Student: What surface does this binder cover on its target, a type II toxin-antitoxin PemK/MazF family toxin from Clostridium perfringens?

Target sequence: MARKIDTRFKRGDVLLIDLGQEVKGSEQKGKRPCVVISNNRGNGFSPVLTVLSITSQQKAAIPTHVEIEKSLENGLTYDKSLVLAEQVRTISKERVIRKFGTLSEDDMQKVDKAIMKSLFN

Starting minibinder, 86 residues: MSEEDKKSLKEIDKLGEKILKNPNPEEEFKQLAKILLKYEDFPDDEPIAPALKFARLLYAGVIGEKELKSFIKKLRAEIRKILENN

This is the structural model for those sequences.
């Protein structure tokens, strides 16, 4: 059993992640900012992260889309971005390119609410 | 739906049951991670996708202890629905 804790990633981190190419449907593609939603126990010991996509594109105002304003703490560059709570991905940590920052507790509470809404449509 | 997808759904279903029975389901979550890695690029428009969404949230640990049993029941119901219709 590996006892070494990986401290690079925590819940709420905004990461640039390679989501791949040539994905069908409405999924976000390519190298995209994503927010870590997996808990920190798993983040420390697992080879994977569970994340939600972030986009600067305008999208319909629905309960699973969370509007985030840029800040020094989160490192996002567009004035407004959307966290897409319906676009859940579990990906290898090897796909992480770099860290932009971390969402505020208030923004993560909105994300948590949106995740629950995505389960019930 | 491929035979591999059906096998993955059956494995996730069994892991859900084991997680409910095991007070320390560390091995079960390791096995779940292996399945989810096979689907890290999987398109959302495939029949397995709704079950994967539940499985990813289960793996992420965002479901509280009080809600875990009912959440796993929902995951397993989604799996049965998909297997029945495909």
């Amino acid at each position: 059993m590996a006892r070494k804790i990986d401290t690079r990633f925590k819940r709420g981190d905004v990461l640039l992640i390679d989501l791949g190419q040539e994905v069908k449907g409405s999924e976000q593609k390519g190298k995209r900012p994503c927010v870590v939603i997996s808990n920190n126990r798993g983040n420390g010991f697992s080879p994977v992260l569970t994340v939600l996509s972030i986009t600067s594109q305008q999208k319909a105002a629905i309960p699973t889309h969370v509007e985030i304003e840029k800040s020094l703490e989160n490192g996002l560059t567009y004035d407004k971005s959307l966290v897409l709570a319906e676009q859940v991905r579990t990906i290898s940590k090897e796909r992480v390119i770099r860290k932009f920052g971390t969402l505020s507790e208030d923004d993560m509470q909105k994300v948590d609410k949106a995740i629950m809404k995505s389960l019930f449509n | 739906m491929s035979e591999e997808d059906k096998k993955s759904l059956k494995e996730i279903d069994k892991l859900g049951e084991k997680i409910l029975k095991n007070p320390n389901p560390e091995e079960e979550f390791k096995q779940l991670a292996k399945i989810l890695l096979k689907y890290e690029d999987f398109p959302d428009d495939e029949p397995i996708a709704p079950a994967l969404k539940f499985a990813r949230l289960l793996y992420a640990g965002v479901i509280g202890e009080k809600e875990l049993k009912s959440f796993i029941k929902k995951l397993r119901a989604e799996i049965r629905k998909i297997l029945e219709n495909n």

Tutor: It covers strands bearing the target's V48, T50 and V88 through S92, nearby loops, and a helix bearing I115, L119 and F120. Every structure and outcome here is a computed prediction, with nothing measured.

Student: The first round changes a binder loop where P43 grazes target K24 and E27, while D44 makes a backbone hydrogen bond to E27 despite their like charges. What happens to binding with P43A and D44R?

Tutor: Predicted binding gets much weaker, with no reliable placement. Arginine might seem to suit E27, but its bulk, or losing the rigid proline, may disturb the loop. The start remains the incumbent, the best design so far, on which each round builds.

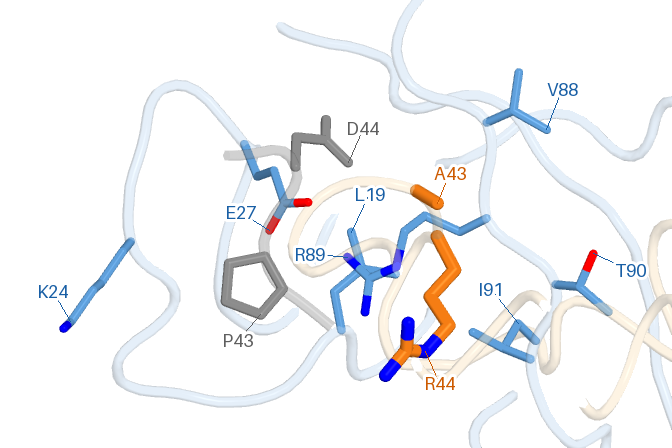
D44R and P43A overlaid on the earlier pose near target K24, E27 and R89, with old side chains gray, new ones orange and target residues blue. Only one of the repeated predictions is pictured each time, with dashes for its possible hydrogen bonds; the text counts only contacts that most of the models share.

Student: Binder D41 forms salt bridges with target R89 and R95. Binder R56 lies against V88 and R89, hydrogen bonding to V88's backbone. What would you expect from D41W with R56M?

Tutor: Expect far weaker binding, probably. No dependable pose emerges. Tryptophan cannot replace those salt bridges, a plausible cost, though methionine's share is unknown.

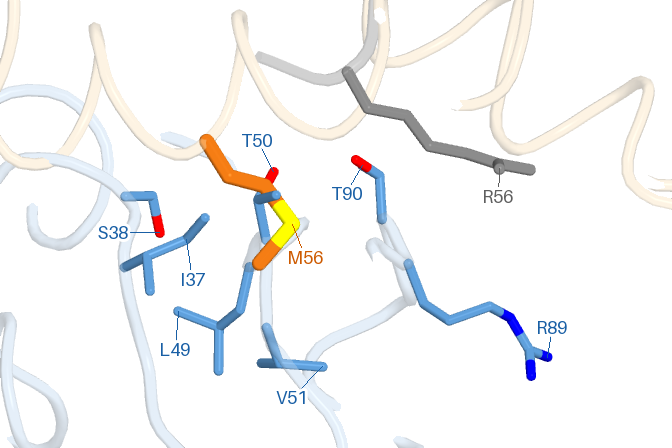
R56M overlaid on the earlier pose near target T50, R89 and T90.

Student: Binder A60 nestles against target S38 and T50, with a backbone-to-backbone hydrogen bond to N39. Can A60G, plus P43K at the proline skimming K24 and E27, out-bind the incumbent?

Tutor: No, it is predicted to fall far short, and its placement is uncertain. Glycine may loosen the third helix, and replacing proline may slacken the loop.

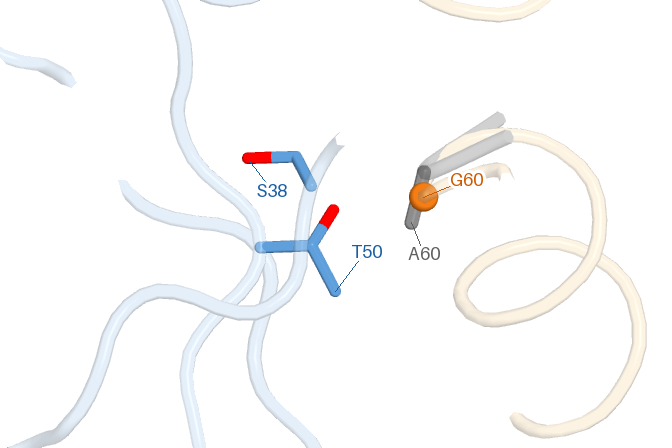
A60G beside target S38 and T50.

Student: Binder L36 rests on target T90. Binder E40 touches I91, salt-bridges R95, hydrogen bonds to S92's backbone and makes a backbone hydrogen bond to R89. Would swapping in L36H and E40H be an upgrade?

Tutor: No, a predicted downgrade. H36 still meets T90, and H40 meets I91 and R95, but the hydrogen bonds and salt bridge vanish, which probably contributes.

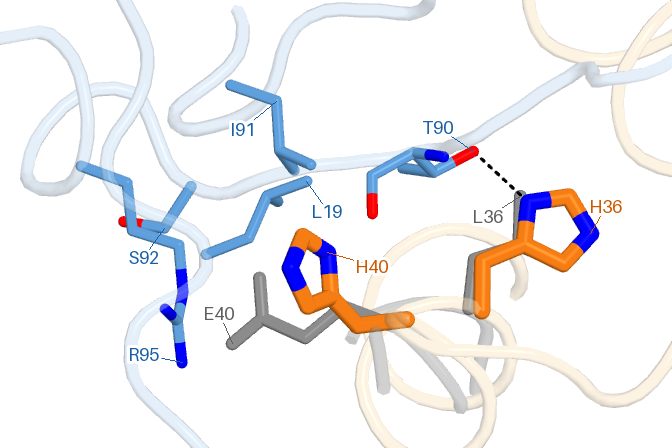
E40H and L36H with target T90, I91, S92 and R95.

Student: E40G removes that same side chain from target S92 and R95, while A60L enlarges the one against S38 and T50. Is this variant tighter or looser than the incumbent?

Tutor: Much looser, as modelled, without a trustworthy pose. Glycine has no side chain to offer, and leucine may overcrowd alanine's space.

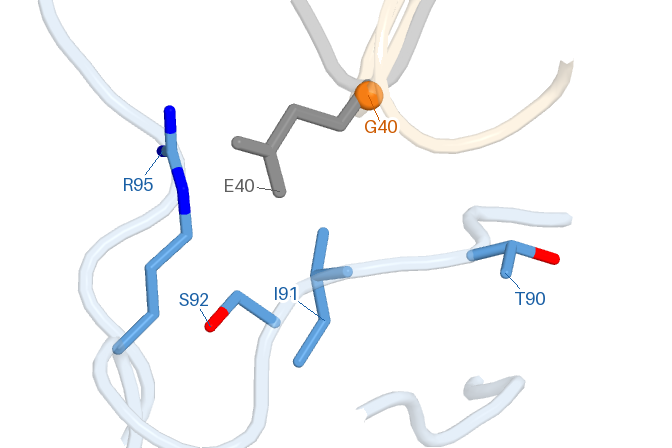
E40G overlaid on the earlier pose near target I91, S92 and R95.

Student: Binder Y59 hydrogen bonds to target S46 and leans on V48. What happens if we choose Y59S, with L36Y at the T90 contact?

Tutor: Computed binding drops sharply, and the arrangement is unresolved. Serine keeps a hydroxyl but probably lacks the reach, while tyrosine at 36 may be too large.

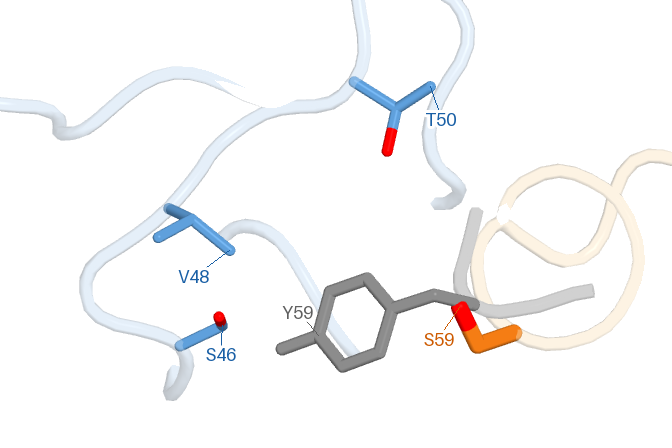
Y59S with target S46, V48 and T50.

Student: Binder K53 touches target S118 and hydrogen bonds to its backbone, and binder F54 sits against L119. What should I expect from K53E with F54Y?

Tutor: Expect weaker binding, likely. The new contacts cannot be read reliably. Glutamate cannot donate lysine's hydrogen bond, and an added hydroxyl may be unwelcome beside nonpolar L119.

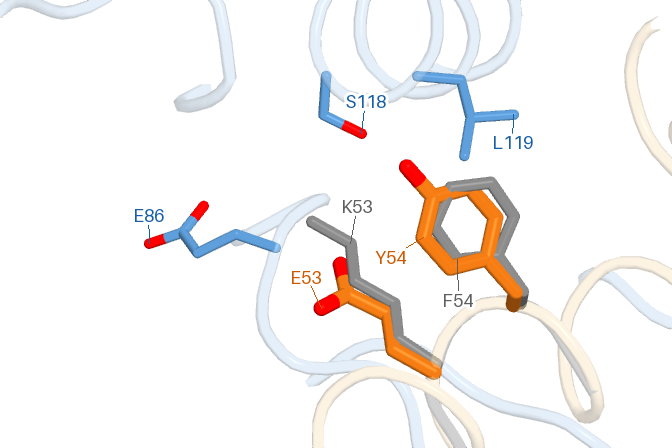
K53E and F54Y with target E86, S118 and L119.

Student: Next to A60, which meets target S38, N39 and T50, binder G61 just brushes N39. Can A60F with G61K out-bind the incumbent?

Tutor: No, the prediction puts it far behind, with no settled placement. The ring may not fit, or the turn after the helix may need glycine's flexibility.

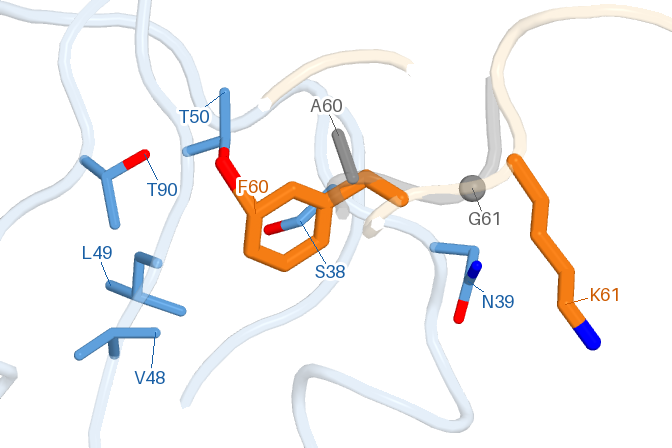
A60F and G61K with target S38, N39 and T50.

Student: Binder F29 has no consistent target contact, whereas R56 has its hydrogen bond and packing at V88 and R89. Suppose someone swaps in F29K and R56A. Is that an upgrade?

Tutor: Yes, a large predicted upgrade, and both changes enter the incumbent. K29 grazes target N39, and A56 only skims T50, V88 and T90. Those light contacts don't explain the gain. Removing a bulky positive side chain beside target R89 might help, but neither change is isolated, and R56M also removes that charge yet fares badly alongside D41W.

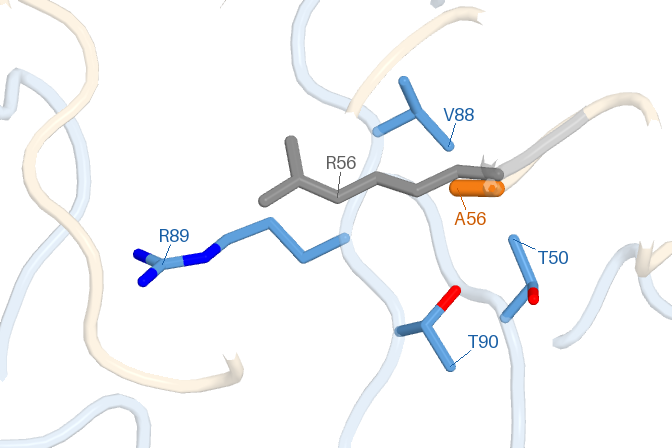
R56A with target T50, V88, R89 and T90.

Student: In this incumbent, L37 contacts target V48 and S92, and E67 lies against target M116 and F120. Is a variant with L37Y and E67A tighter or looser?

Tutor: Far looser by prediction, and its pose is unreliable. Tyrosine could crowd the strands, while alanine probably cannot reach the target helix.

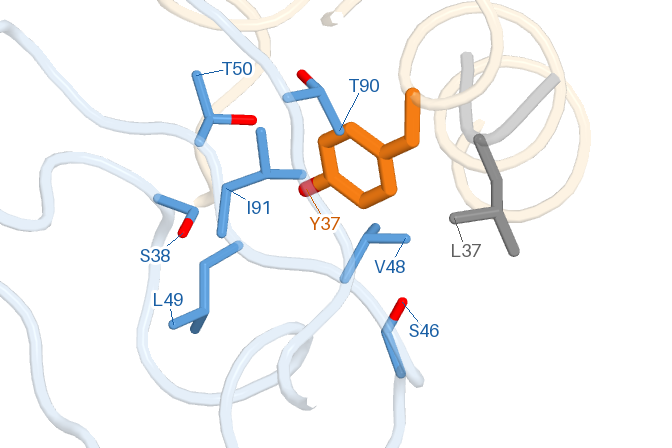
L37Y overlaid on the earlier pose near target S46, V48 and T90.

Student: Binder D44 now lightly meets target G25 and S26, and Y59 still engages S46 and V48. What happens with D44N and Y59F?

Tutor: Predicted binding gets weaker. N44 touches and hydrogen bonds to target E27. F59 lies against S46 and V48 but loses the hydrogen bond, suggesting that tyrosine's hydroxyl is worth keeping.

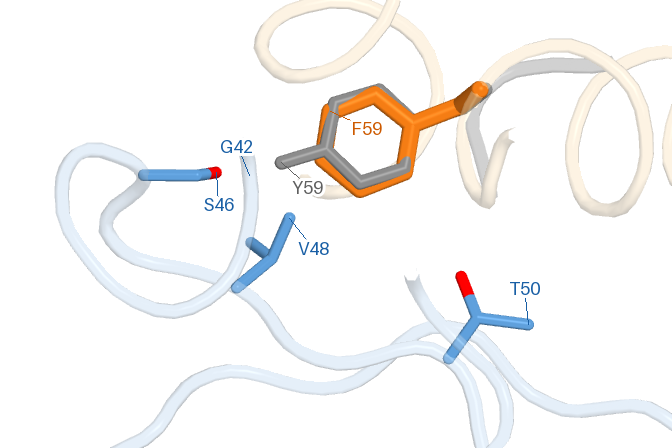
Y59F with target S46, V48 and T50.

Student: Binder L57 sits among target V88, I115 and L119, and E40 retains its links to R89, I91, S92 and R95. What would you expect from E40N with L57S?

Tutor: Expect much weaker binding, with no clear docking position. Serine probably leaves that hydrophobic patch unfilled, and asparagine may be too short for glutamate's partners.

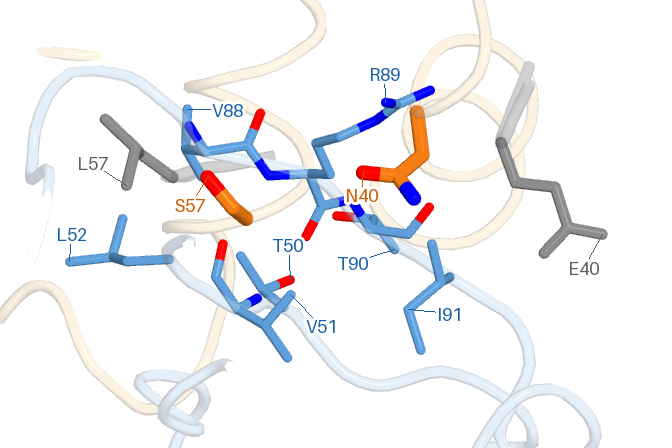
E40N and L57S overlaid on the earlier pose near target V88, R89 and I91.

Student: Take L37E, at the leucine touching target V48 and S92, with E40Q, at the glutamate bonded to R89, S92 and R95. Can that out-bind the incumbent?

Tutor: Yes, it is predicted to, and both changes carry forward. E37 rests on V48. Q40 keeps the I91 contact and the bond to S92's backbone, loses the R89 bond, and exchanges the R95 salt bridge for a hydrogen bond. Target R89 gains packing from binder F42 and a salt bridge from binder D44. Glutamine may preserve glutamate's reach while the loop resettles, though the credit belongs to the pair.

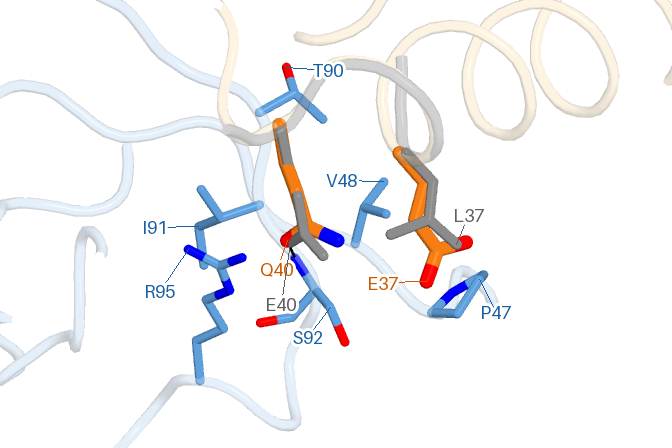
E40Q and L37E with target V48, I91, S92 and R95.

Student: Binder A60 now touches target I37 as well as S38, N39 and T50, and L36 remains on T90. Would L36I with A60L be an upgrade?

Tutor: No, a steep computed downgrade, lacking a credible pose. Crowding at position 60 is again plausible, although isoleucine also suits helices less well than leucine.

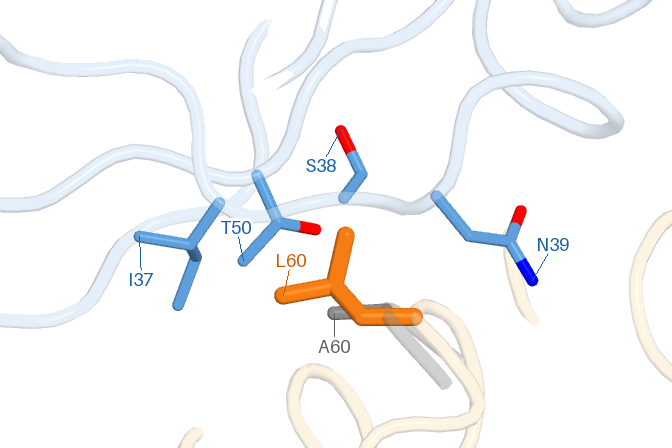
A60L overlaid on the earlier pose near target I37, S38, N39 and T50.

Student: Binder D41 salt-bridges target R95, and binder V62 contacts target I37. Is the D41Y and V62L variant tighter or looser than the incumbent?

Tutor: Much looser, as predicted. L62 still meets I37, but Y41 merely brushes target L19. Binder A60 loses I37, E67 loses M116, and K30 leaves the like-charged target R3. The missing salt bridge is a likely cause, consistent with the D41W round.

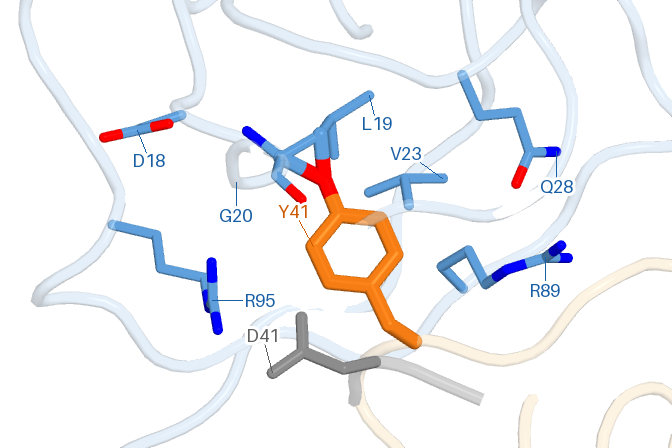
D41Y with target L19, R89 and R95.

Student: Binder Q40 engages target I91, S92 and R95, while P43 grazes K24 and R89. What happens if we go with Q40G and P43L?

Tutor: Modelled binding weakens greatly. G40 scarcely reaches target V48 and T90, and L43 has no lasting contact. Binder E37 gains P47 and K30 leaves R3, but F42 loses its packing with R89 and K53 loses V88. Removing both glutamine's hydrogen bonds and proline's stiffness probably unsettles the loop.

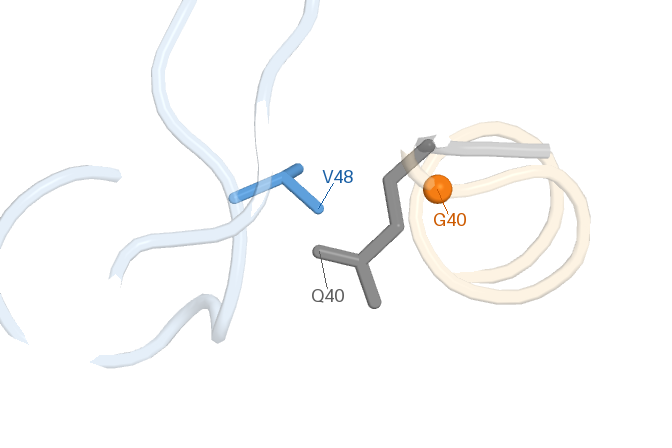
Q40G near target V48, with the old binder overlaid on the new pose.

Student: Which design comes out best overall?

Tutor: The one carrying F29K, L37E, E40Q and R56A. It is predicted to bind far better than the start, and its interface is modelled with confidence.

Its sequence: MSEEDKKSLKEIDKLGEKILKNPNPEEEKKQLAKILEKYQDFPDDEPIAPALKFAALLYAGVIGEKELKSFIKKLRAEIRKILENN

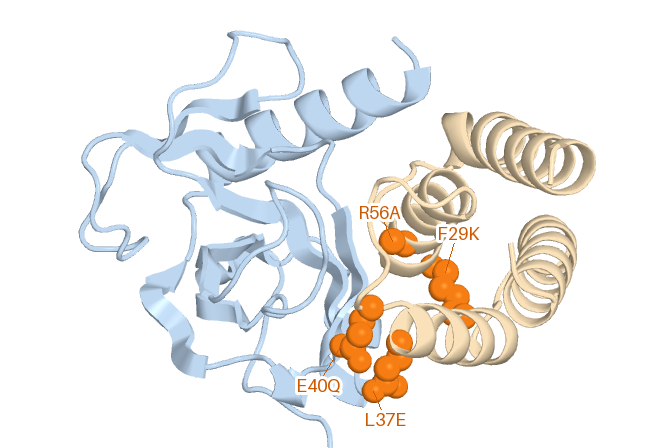
The whole final complex, with the target pale blue, the binder pale orange and side chains differing from the start as orange spheres.

Student: So what does this target want from a binder?

Tutor: The predictions favor a polar loop facing target R89, S92 and R95: glutamine at binder position 40, aspartates at 41 and 44, and F42 against R89. They also favor hydrophobic cover from binder F54, L57 and F71 over the patch formed by target V88, I115 and L119, with E67 and K74 flanking target F120. Along the strands, they favor binder L36 on T90, E37 on V48, a tyrosine at 59 to reach S46, and small alanines at 56 and 60, the former arriving together with K29.

They argue against aromatics at 41, glycine or bulky residues at 60, shorter side chains at 40 or 57, and replacing P43 or Y59. Because every round pairs its changes, each preference at a single position remains an inference.